# Editing an antibody Fv against a Streptomyces STAS domain-containing protein

The target is a STAS domain-containing protein from Streptomyces: MGVQVEHHVEVRPDEDGVRVIVCVGEFDQDTLEPLRTSGARAASDPDVRRIVLDVSQVAFADSSMLNEMLFLLRTGRLVLAGPLPPQLSRLLDLTQARDLFPIADSVEAASSL

The starting Fv, with its heavy chain (HC) and light chain (LC) each numbered sequentially: VH: QVQLVQSGAEVKKPGSSVKVSCKASGGRISHGPVSWVRQAPGQGLEWMGWITHFFGKTNYAQKFQGRVIITADESSNTAYMELNSLKSEDTAVYYCAKPGVSVVFDGGGVHVWEGEIWGQGTMVTVSS VL: DIVLTQTPLSLPVSLGDQASISCRSSQSLSLLGIFGEYHWYLQKPGQSPKLLIYKVSNLQSGVPDRFSGSGSGTDFTLKISRVEAEDLGVYFCSQVFVVTKTTFGAGTKLELK

The predicted pose of the binder on its target:
């Protein structure tokens, strides 16, 4: 039984200056470009006061994905929306990066912070 | 581009406190973190800590833990660094700095340049 | 804590010389290499530090291509292919470990013989 794992980045319409970027599937150097582009657009937009990165459906993340998350963190506007998937949670623990990120339990909670 | 303008020089007595301001223009103080760095006369750069506007998250260098308070005020577009219990060794120029990010889109992709914007520095002299 | 050791502390040159400045970290970041960011700054008398090179080898906008950076592991190098008068001053390396801690080297004064 095979499960085909997709990668997908969805950018929702802004609400109250909040840009939500939804990540689904596997993220590594080969699949990262849509996220890198969407993140850069959010970072360069002066009307965006908060970037919510919904990572709740991330099936796999490597150092490339983590570096992109750290880039977004440097904007000062990033909040991760969980719950953190187990593999991503383990990556953040092993790299000692968990405490760097503001993390909320949902997109709704992240948007209101 | 964001510009950072700091408050003027101060002369303080040992045991007192100083609060240095860092006002942003051309952008929001809350967009991106604000770092504070000092440099004693004839010495190198010493990182003190930073604040990100997501809102009370601060990180202080261990040397300054308990003596430094970094804050930001969105309404005045200004960050502050307060250093308490001043000693003569705290005589230094104090700088604020923010990361700058430049993003250029073209037909071949996205290009990101990372940089920093520094304030002009504030001399704080601690003497009896 | 990480210590950055710069050598030399003073580098006398003639204009047109090549110059090379080393920065050595007390700890390898290979286990956490995705977070280690090494930068180079130039500070001229009476001025604030100016970023020249970020993330080991990337020239900041407006920095002449006579500057280059390289390195890996614990050893990092800034080179100037032909020193000009505007290059004189104090060079600092820095290391940002995971967004929250920044360490600076002691500085290298590039000065005329």
């Amino acid at each position: 039984m095979g499960v085909q794992v997709e990668h997908h980045v969805e950018v929702r319409p802004d609400e109250d200056g909040v840009r939500v970027i939804v990540c689904v599937g596997e993220f590594d150097q080969d699949t990262l470009e849509p996220l890198r582009t969407s993140g850069a657009r959010a970072a360069s937009d002066p009307d965006v006061r908060r970037i919510v990165l919904d990572v709740s459906q991330v099936a796999f993340a490597d150092s490339s994905m983590l570096n992109e998350m750290l880039f977004l963190l440097r904007t000062g506007r990033l909040v991760l929306a969980g719950p953190l998937p187990p593999q991503l949670s383990r990556l953040l623990d092993l790299t000692q990066a968990r405490d760097l990120f503001p993390i909320a339990d949902s997109v709704e909670a992240a948007s209101s912070l | 581009q964001v510009q950072l303008v700091q408050s003027g020089a101060e002369v303080k007595k040992p045991g007192s406190s100083v609060k240095v301001s860092c006002k942003a223009s051309g952008g929001r103080i809350s967009h991106g973190p604000v770092s504070w760095v000092r440099q004693a006369p004839g010495q190198g750069l010493e990182w003190m800590g930073w604040i990100t506007h997501f809102f009370g998250k601060t990180n202080y260098a261990q040397k300054f833990q308990g003596r430094v308070i970094i804050t930001a005020d969105e309404s005045s577009n200004t960050a502050y660094m307060e250093l308490n219990s001043l000693k003569s060794e705290d005589t230094a120029v104090y700088y604020c700095a923010k990361p700058g990010v430049s993003v250029v889109f073209d037909g071949g992709g996205v290009h990101v340049w990372e940089g920093e914007i520094w304030g002009q520095g504030t001399m704080v002299t601690v003497s009896s | 804590d990480i210590v950055l050791t710069q050598t030399p502390l003073s580098l006398p040159v003639s204009l047109g010389d090549q110059a090379s400045i080393s920065c050595r970290s007390s700890q390898s970041l290979s286990l956490l290499g995705i977070f280690g960011e090494y930068h180079w700054y130039l500070q001229k008398p009476g001025q604030s530090p100016k970023l020249l090179i970020y993330k080991v080898s990337n020239l900041q906008s407006g920095v002449p291509d006579r500057f280059s950076g390289s390195g890996s592991g614990t050893d990092f190098t800034l080179k100037i292919s032909r020193v000009e008068a505007e290059d004189l001053g104090v060079y600092f390396c820095s290391q940002v470990f995971v967004v929250t801690k920044t360490t600076f080297g002691a500085g290298t004064k590039l000065e005329l013989k």

All structures and changes in binding here are computed predictions, and none has been confirmed by measurement.

## The LC loops and the target's helices

The first variant combines LC I34T and LC V98L. In the starting design, LC I34 rests against target S63 and L66, and LC V98 against target L100. In our computational screen, the pair is predicted to leave binding about unchanged, so the start remains the incumbent. The threonine only grazes target N67, while the leucine moves to target A97 and LC V99 picks up target L70. The lost and gained packing may simply cancel.

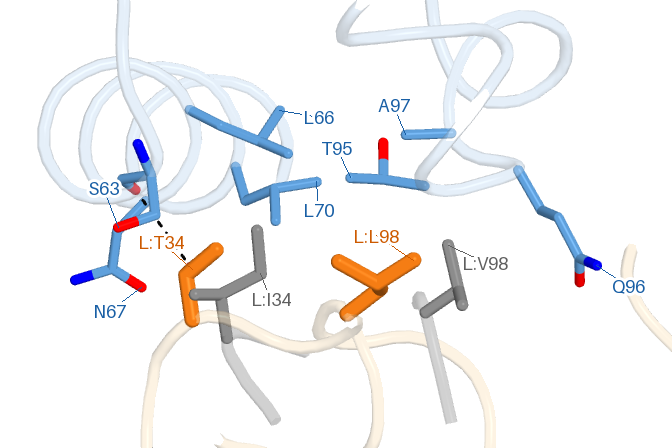
LC V98L and I34T near target S63, L66, N67 and A97, with old side chains in gray, new ones in orange and target residues in blue. Dashes in these pictures mark polar contacts in a single prediction; the description keeps to bonds found in a majority of the models.

Next come LC L32N, F35L and E37Y. LC L32 and F35 both lie against target T95, the phenylalanine also meets target L66, and LC E37 forms a salt bridge with target R74. Predicted engagement of the target wanes sharply. No reliable bound arrangement emerges, so there are no new contacts to read. Giving up hydrophobic surface and a charge pair in one loop may be too much at once.

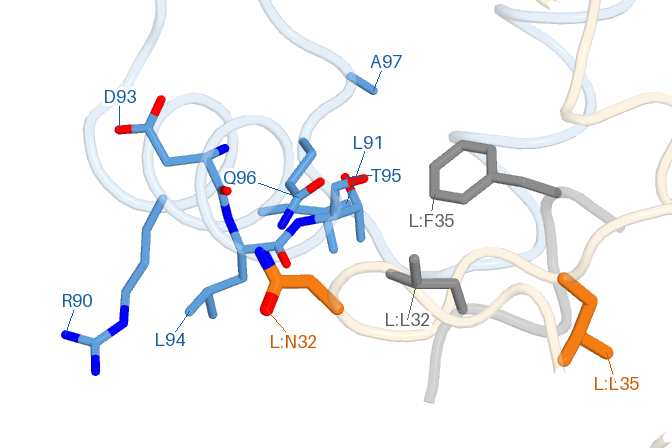
LC F35L and L32N, laid onto the earlier design's pose, near target L94, T95 and Q96.

## The HC loops around target F71, R74 and T75

HC P33L and P99D replace two prolines that only brush target R74. For this variant, the predicted affinity improves, and it becomes the incumbent. HC L33 packs against target R74 and makes a backbone-to-backbone hydrogen bond with it, while HC D99 forms a salt bridge to the same arginine. Both make chemical sense: leucine has the backbone NH that proline lacks, and aspartate complements the positive charge. Since they arrive together, neither gets sole credit.

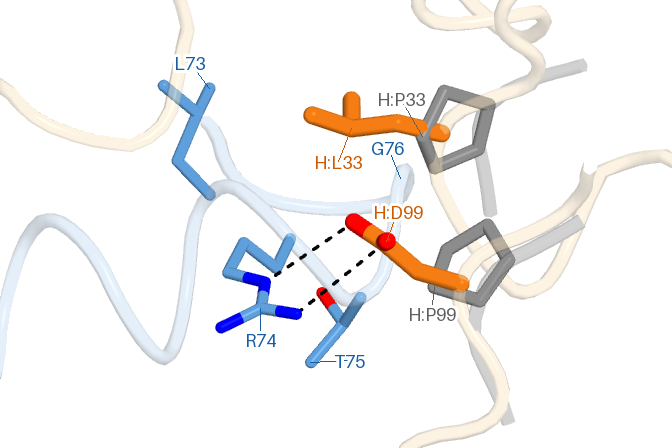
HC P33L and P99D beside target L73, R74, T75 and G76.

The next variant carries HC V101P, HC G108D and LC F35L. In the incumbent, HC V101 leans on target F71, HC G108 has no lasting contact, and LC F35 now sits against target N67. In comparison to the incumbent, this binder shows a gain in predicted affinity, and all three edits carry forward.

The new residues do little directly. The proline skims target A43 and S44, the aspartate finds no steady partner, and the leucine stays on target N67. Elsewhere, though, HC V103 takes over target F71, HC H111 hydrogen-bonds to target E68, and HC W113 packs against target T75. My guess is that CDR-H3 settles into a shape that presents those residues better.

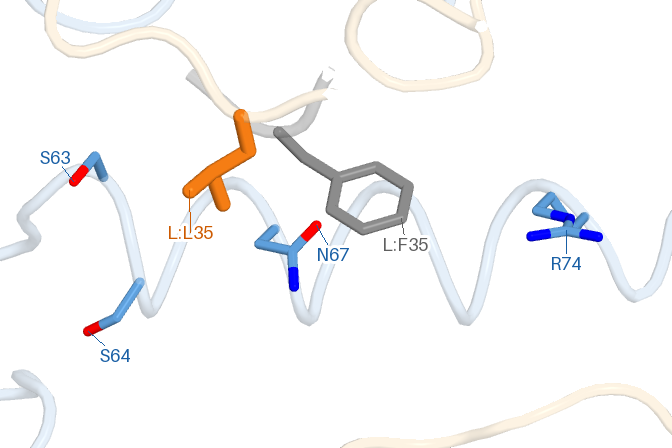
LC F35L with target S63, S64, N67 and R74.

Now take HC L33P, H111I and W113H. HC L33 holds target R74 through backbone and side chain. HC H111 touches target R36, A40 and F71 and hydrogen-bonds to target E68 and the R36 backbone, while HC W113 covers target F71, R74 and T75. When it comes to this trio, modelled binding gets much worse, and the Fv cannot be placed with confidence. Proline removes a backbone donor, isoleucine has no side-chain hydrogen bonds, and histidine offers a smaller face than tryptophan. Any of these could contribute.

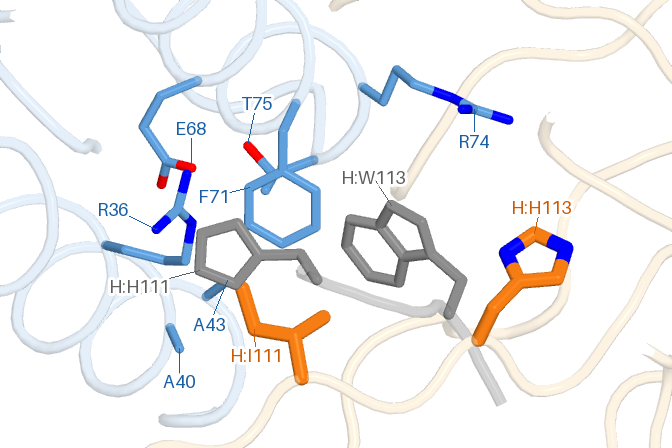
HC H111I and W113H among target R36, A40, E68, F71 and T75.

HC G32R and G109K put long, positive side chains on two glycines. HC G32 makes a backbone hydrogen bond with target T75, and HC G109 lightly touches target R36. Following these edits, the target is expected to be bound far worse than by the incumbent. The new arginine only grazes target R74 and T75, without the backbone bond, and the lysine has no stable contact. HC H111 also loses its packing on target R36 and A40. Crowding is plausible, as is repulsion from the target's arginines.

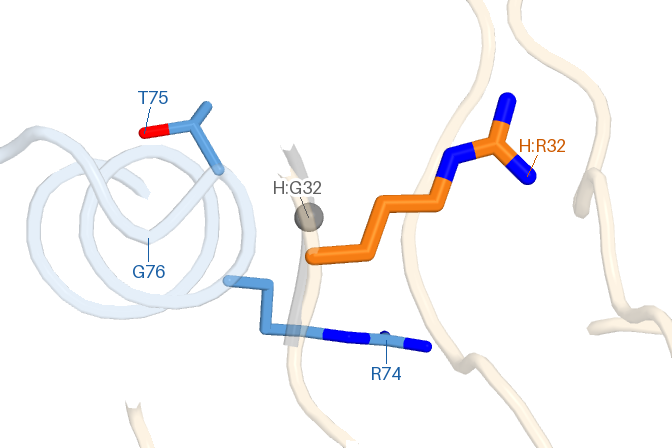
HC G32R next to target R74, T75 and G76.

Another variant combines HC S30Q, HC G32L and LC L35Q. HC S30 sits loosely by target T75, G76 and R77, HC G32 has its bond to target T75, and LC L35 rests on target N67. The screen predicts that this set greatly weakens binding. It yields no trustworthy complex to inspect. Still, the leucine is uncharged, so bulk at HC 32 would be an explanation common to this variant and the previous one.

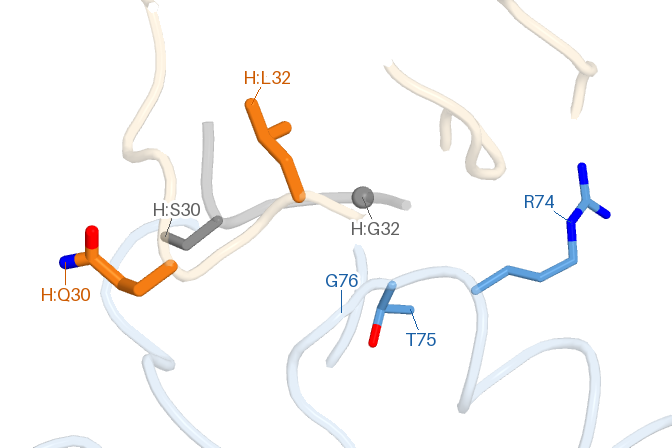
HC G32L and S30Q near target R74, T75 and G76.

## CDR-H2 and the target's G76 loop

Next are HC F54S, HC V112Y and LC T100K. HC F54 lies against target R50 and V79, HC V112 has no steady contact at this stage, and LC T100 touches target L100. Predicted engagement intensifies, making this variant the incumbent.

HC S54 makes a backbone-to-backbone hydrogen bond with target G76, bonds to the backbone of target R77 and L78, and packs against target P102. Its neighbour HC H53 also gains a backbone bond to target G76. A small polar residue probably lets CDR-H2 get close to the target's main chain. The tyrosine merely brushes target F71, and the lysine lands near the like charge of target R74, so the serine is the likeliest contributor, though it is not tested alone.

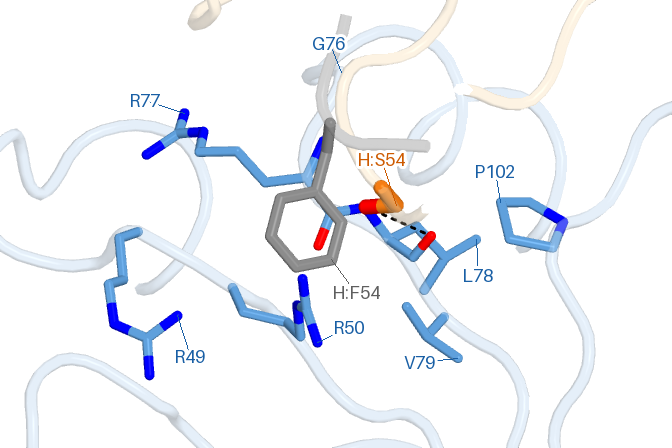
HC F54S with target R50, G76, R77, L78, V79 and P102.

HC L33P, S54G and H111T touch all three HC loops. The leucine packs against target R74, the serine bonds to the backbone from target G76 to L78, and the histidine lies on target R36, A40 and F71. For this variant, the computed affinity declines steeply. With no dependable pose, I can only infer that several supports go at once. Both variants that restore HC P33 fare badly, but both also replace HC H111, so the effects cannot be separated.

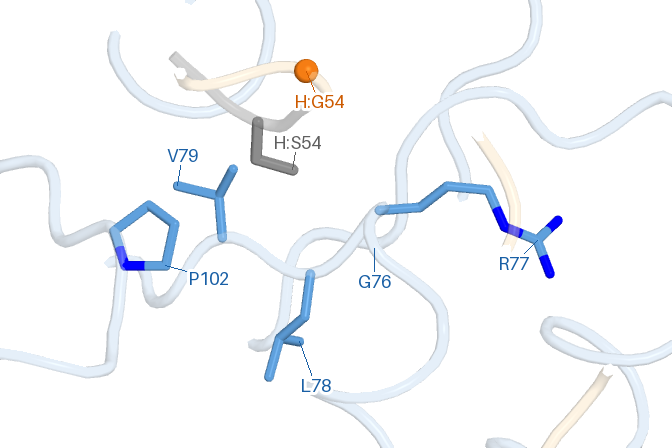
HC S54G beside target G76, R77, L78, V79 and P102.

Then come HC T52S, HC V103I and LC L35F. HC T52 hydrogen-bonds to the backbone of target G76 and packs against target G76 and P102. HC V103 contacts target F71, and LC L35 contacts target N67. Compared with the incumbent, this binder shows a predicted gain in affinity and takes its place.

The serine keeps the hydrogen bond while shedding the packing, the isoleucine stays on target F71, and the restored phenylalanine hardly reaches target N67. LC I34 gains contact with target S63, and LC E37 loses its salt bridge to target R74. These contacts do not clearly explain the gain.

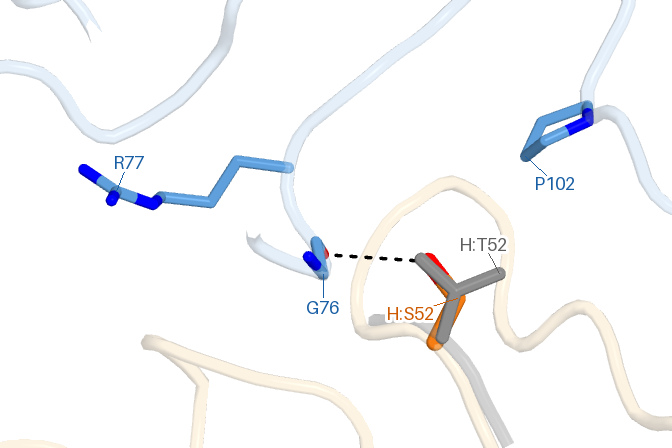
HC T52S near target G76, R77 and P102.

HC S54M and LC F35I replace the serine bonded along target G76 to L78 and the phenylalanine that skims target N67. When it comes to this pair, predicted binding gets much worse. The methionine packs against target R50 and R77 but makes none of the serine's hydrogen bonds, and HC H53 loses its bond to target G76. The isoleucine has no lasting contact. Since LC F35 had little contact to lose, the broken CDR-H2 network is the more likely cause.

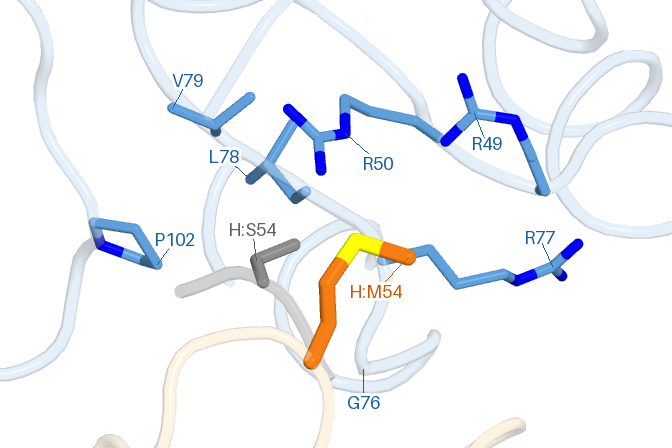
HC S54M with target R50, G76, R77 and L78.

## The HC loops across the target's helix, loop and strands

The next variant makes HC H31Q, G32Q and D99Q. HC H31 rests on target P46 and R77, HC G32 bonds to target T75, and HC D99 pairs with target R74. Following these edits, the target is expected to be bound far less well than by the incumbent.

HC Q31 keeps only glancing contacts, and HC Q99 trades the salt bridge for a hydrogen bond, although LC E37 regains its own bridge to target R74. HC Q32 retains the backbone bond, so a side chain there need not break it. However, HC S54 loses its bonds to target R77 and L78, and HC W50 leaves target L73. Weaker HC charge pairing and a shifted CDR-H2 may both matter.

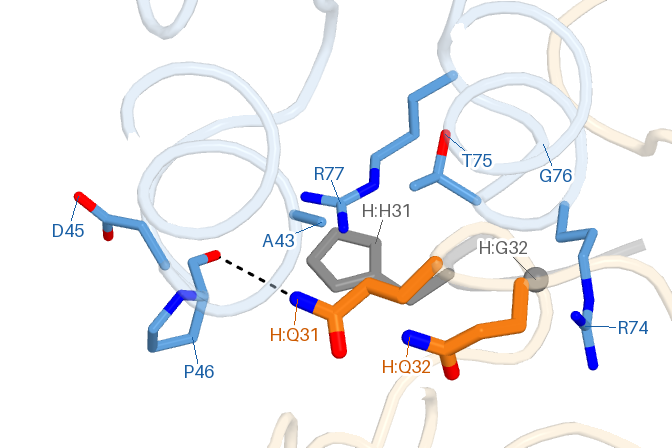
HC H31Q and G32Q near target P46, R74, T75 and R77.

HC F55Y and V110I are conservative edits. HC F55 packs against target R50 and V79, while HC V110 just brushes target R36 and N67. In the screen, the pair is predicted to weaken binding. The tyrosine keeps target V79, reaches target A104 and L113, and hydrogen-bonds to the backbone of target A109, but it leaves target R50. The isoleucine only grazes target R36. An aromatic ring against that R50 side chain may be worth more than the new contacts.

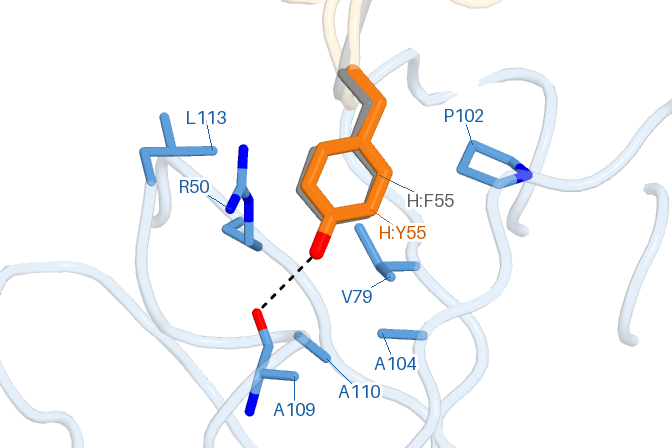
HC F55Y among target R50, V79, A104, A109 and L113.

HC G32A, S54L and I103L change the glycine bonded to target T75, the serine bonded along target G76 to L78, and the isoleucine on target F71. Modelled engagement wanes. The alanine keeps its backbone bond, and HC L103 touches target A40 and F71. HC L54 packs against target R50, R77, L78 and V79, but the serine's hydrogen bonds are gone, as is the bond from HC H53 to target G76. As with methionine, hydrophobic packing at HC 54 seems a poor trade for those bonds.

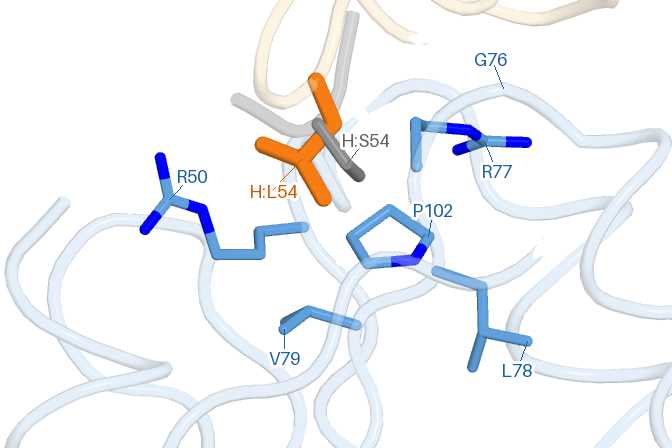
HC S54L beside target R50, G76, R77, L78 and V79.

HC W113M comes with LC F35Q. The tryptophan covers target A43, F71, R74 and T75 and hydrogen-bonds to the F71 backbone, while the phenylalanine scarcely meets target N67. For this variant, the predicted affinity holds roughly steady, and the incumbent stays. The methionine still covers target F71, R74 and T75, and the glutamine has no stable contact. Packing may matter more at HC 113 than the hydrogen bond does, though new contacts such as HC L33 on target L73 could be compensating.

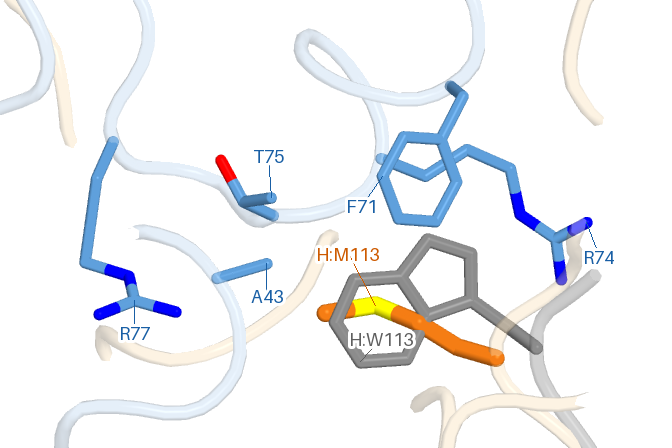
HC W113M with target A43, F71, R74 and T75.

## The whole interface

The best design is the variant that introduced HC T52S, HC V103I and LC L35F, and it is predicted to bind far better than the start. Altogether it carries HC P33L, T52S, F54S, P99D, V101P, V103I, G108D and V112Y, plus LC T100K, with LC 35 back at phenylalanine.

Its sequence is: VH: QVQLVQSGAEVKKPGSSVKVSCKASGGRISHGLVSWVRQAPGQGLEWMGWISHSFGKTNYAQKFQGRVIITADESSNTAYMELNSLKSEDTAVYYCAKDGPSIVFDGDGVHYWEGEIWGQGTMVTVSS VL: DIVLTQTPLSLPVSLGDQASISCRSSQSLSLLGIFGEYHWYLQKPGQSPKLLIYKVSNLQSGVPDRFSGSGSGTDFTLKISRVEAEDLGVYFCSQVFVVKKTTFGAGTKLELK

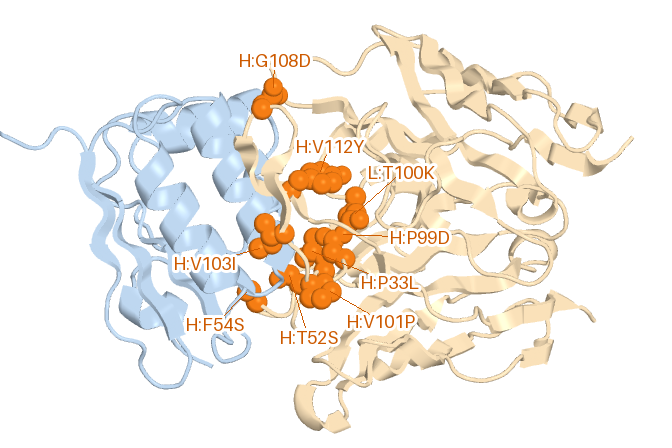
The whole final complex, with the target in pale blue, the binder in pale orange and side chains that differ from the start as orange spheres.

The predictions favor a binder that hydrogen-bonds along the target's backbone from R74 to L78, although every variant changes several residues, so each positional preference is an inference. That means glycine at HC 32, leucine rather than proline at HC 33, and small hydroxyl side chains at HC 52 and 54, with aspartate at HC 99 to pair with target R74.

Around that core, they favor phenylalanine at HC 55 against target R50 and V79, and coverage of target F71 by an aliphatic residue at HC 103, histidine at HC 111 and a large hydrophobic residue at HC 113. LC I34, V98 and V99 add hydrophobic contact with target L66, L70, L73 and L100, while LC 35 appears fairly tolerant. The things to avoid are a side chain at HC 32, hydrophobic bulk at HC 54, and edits that strip several established contacts at once.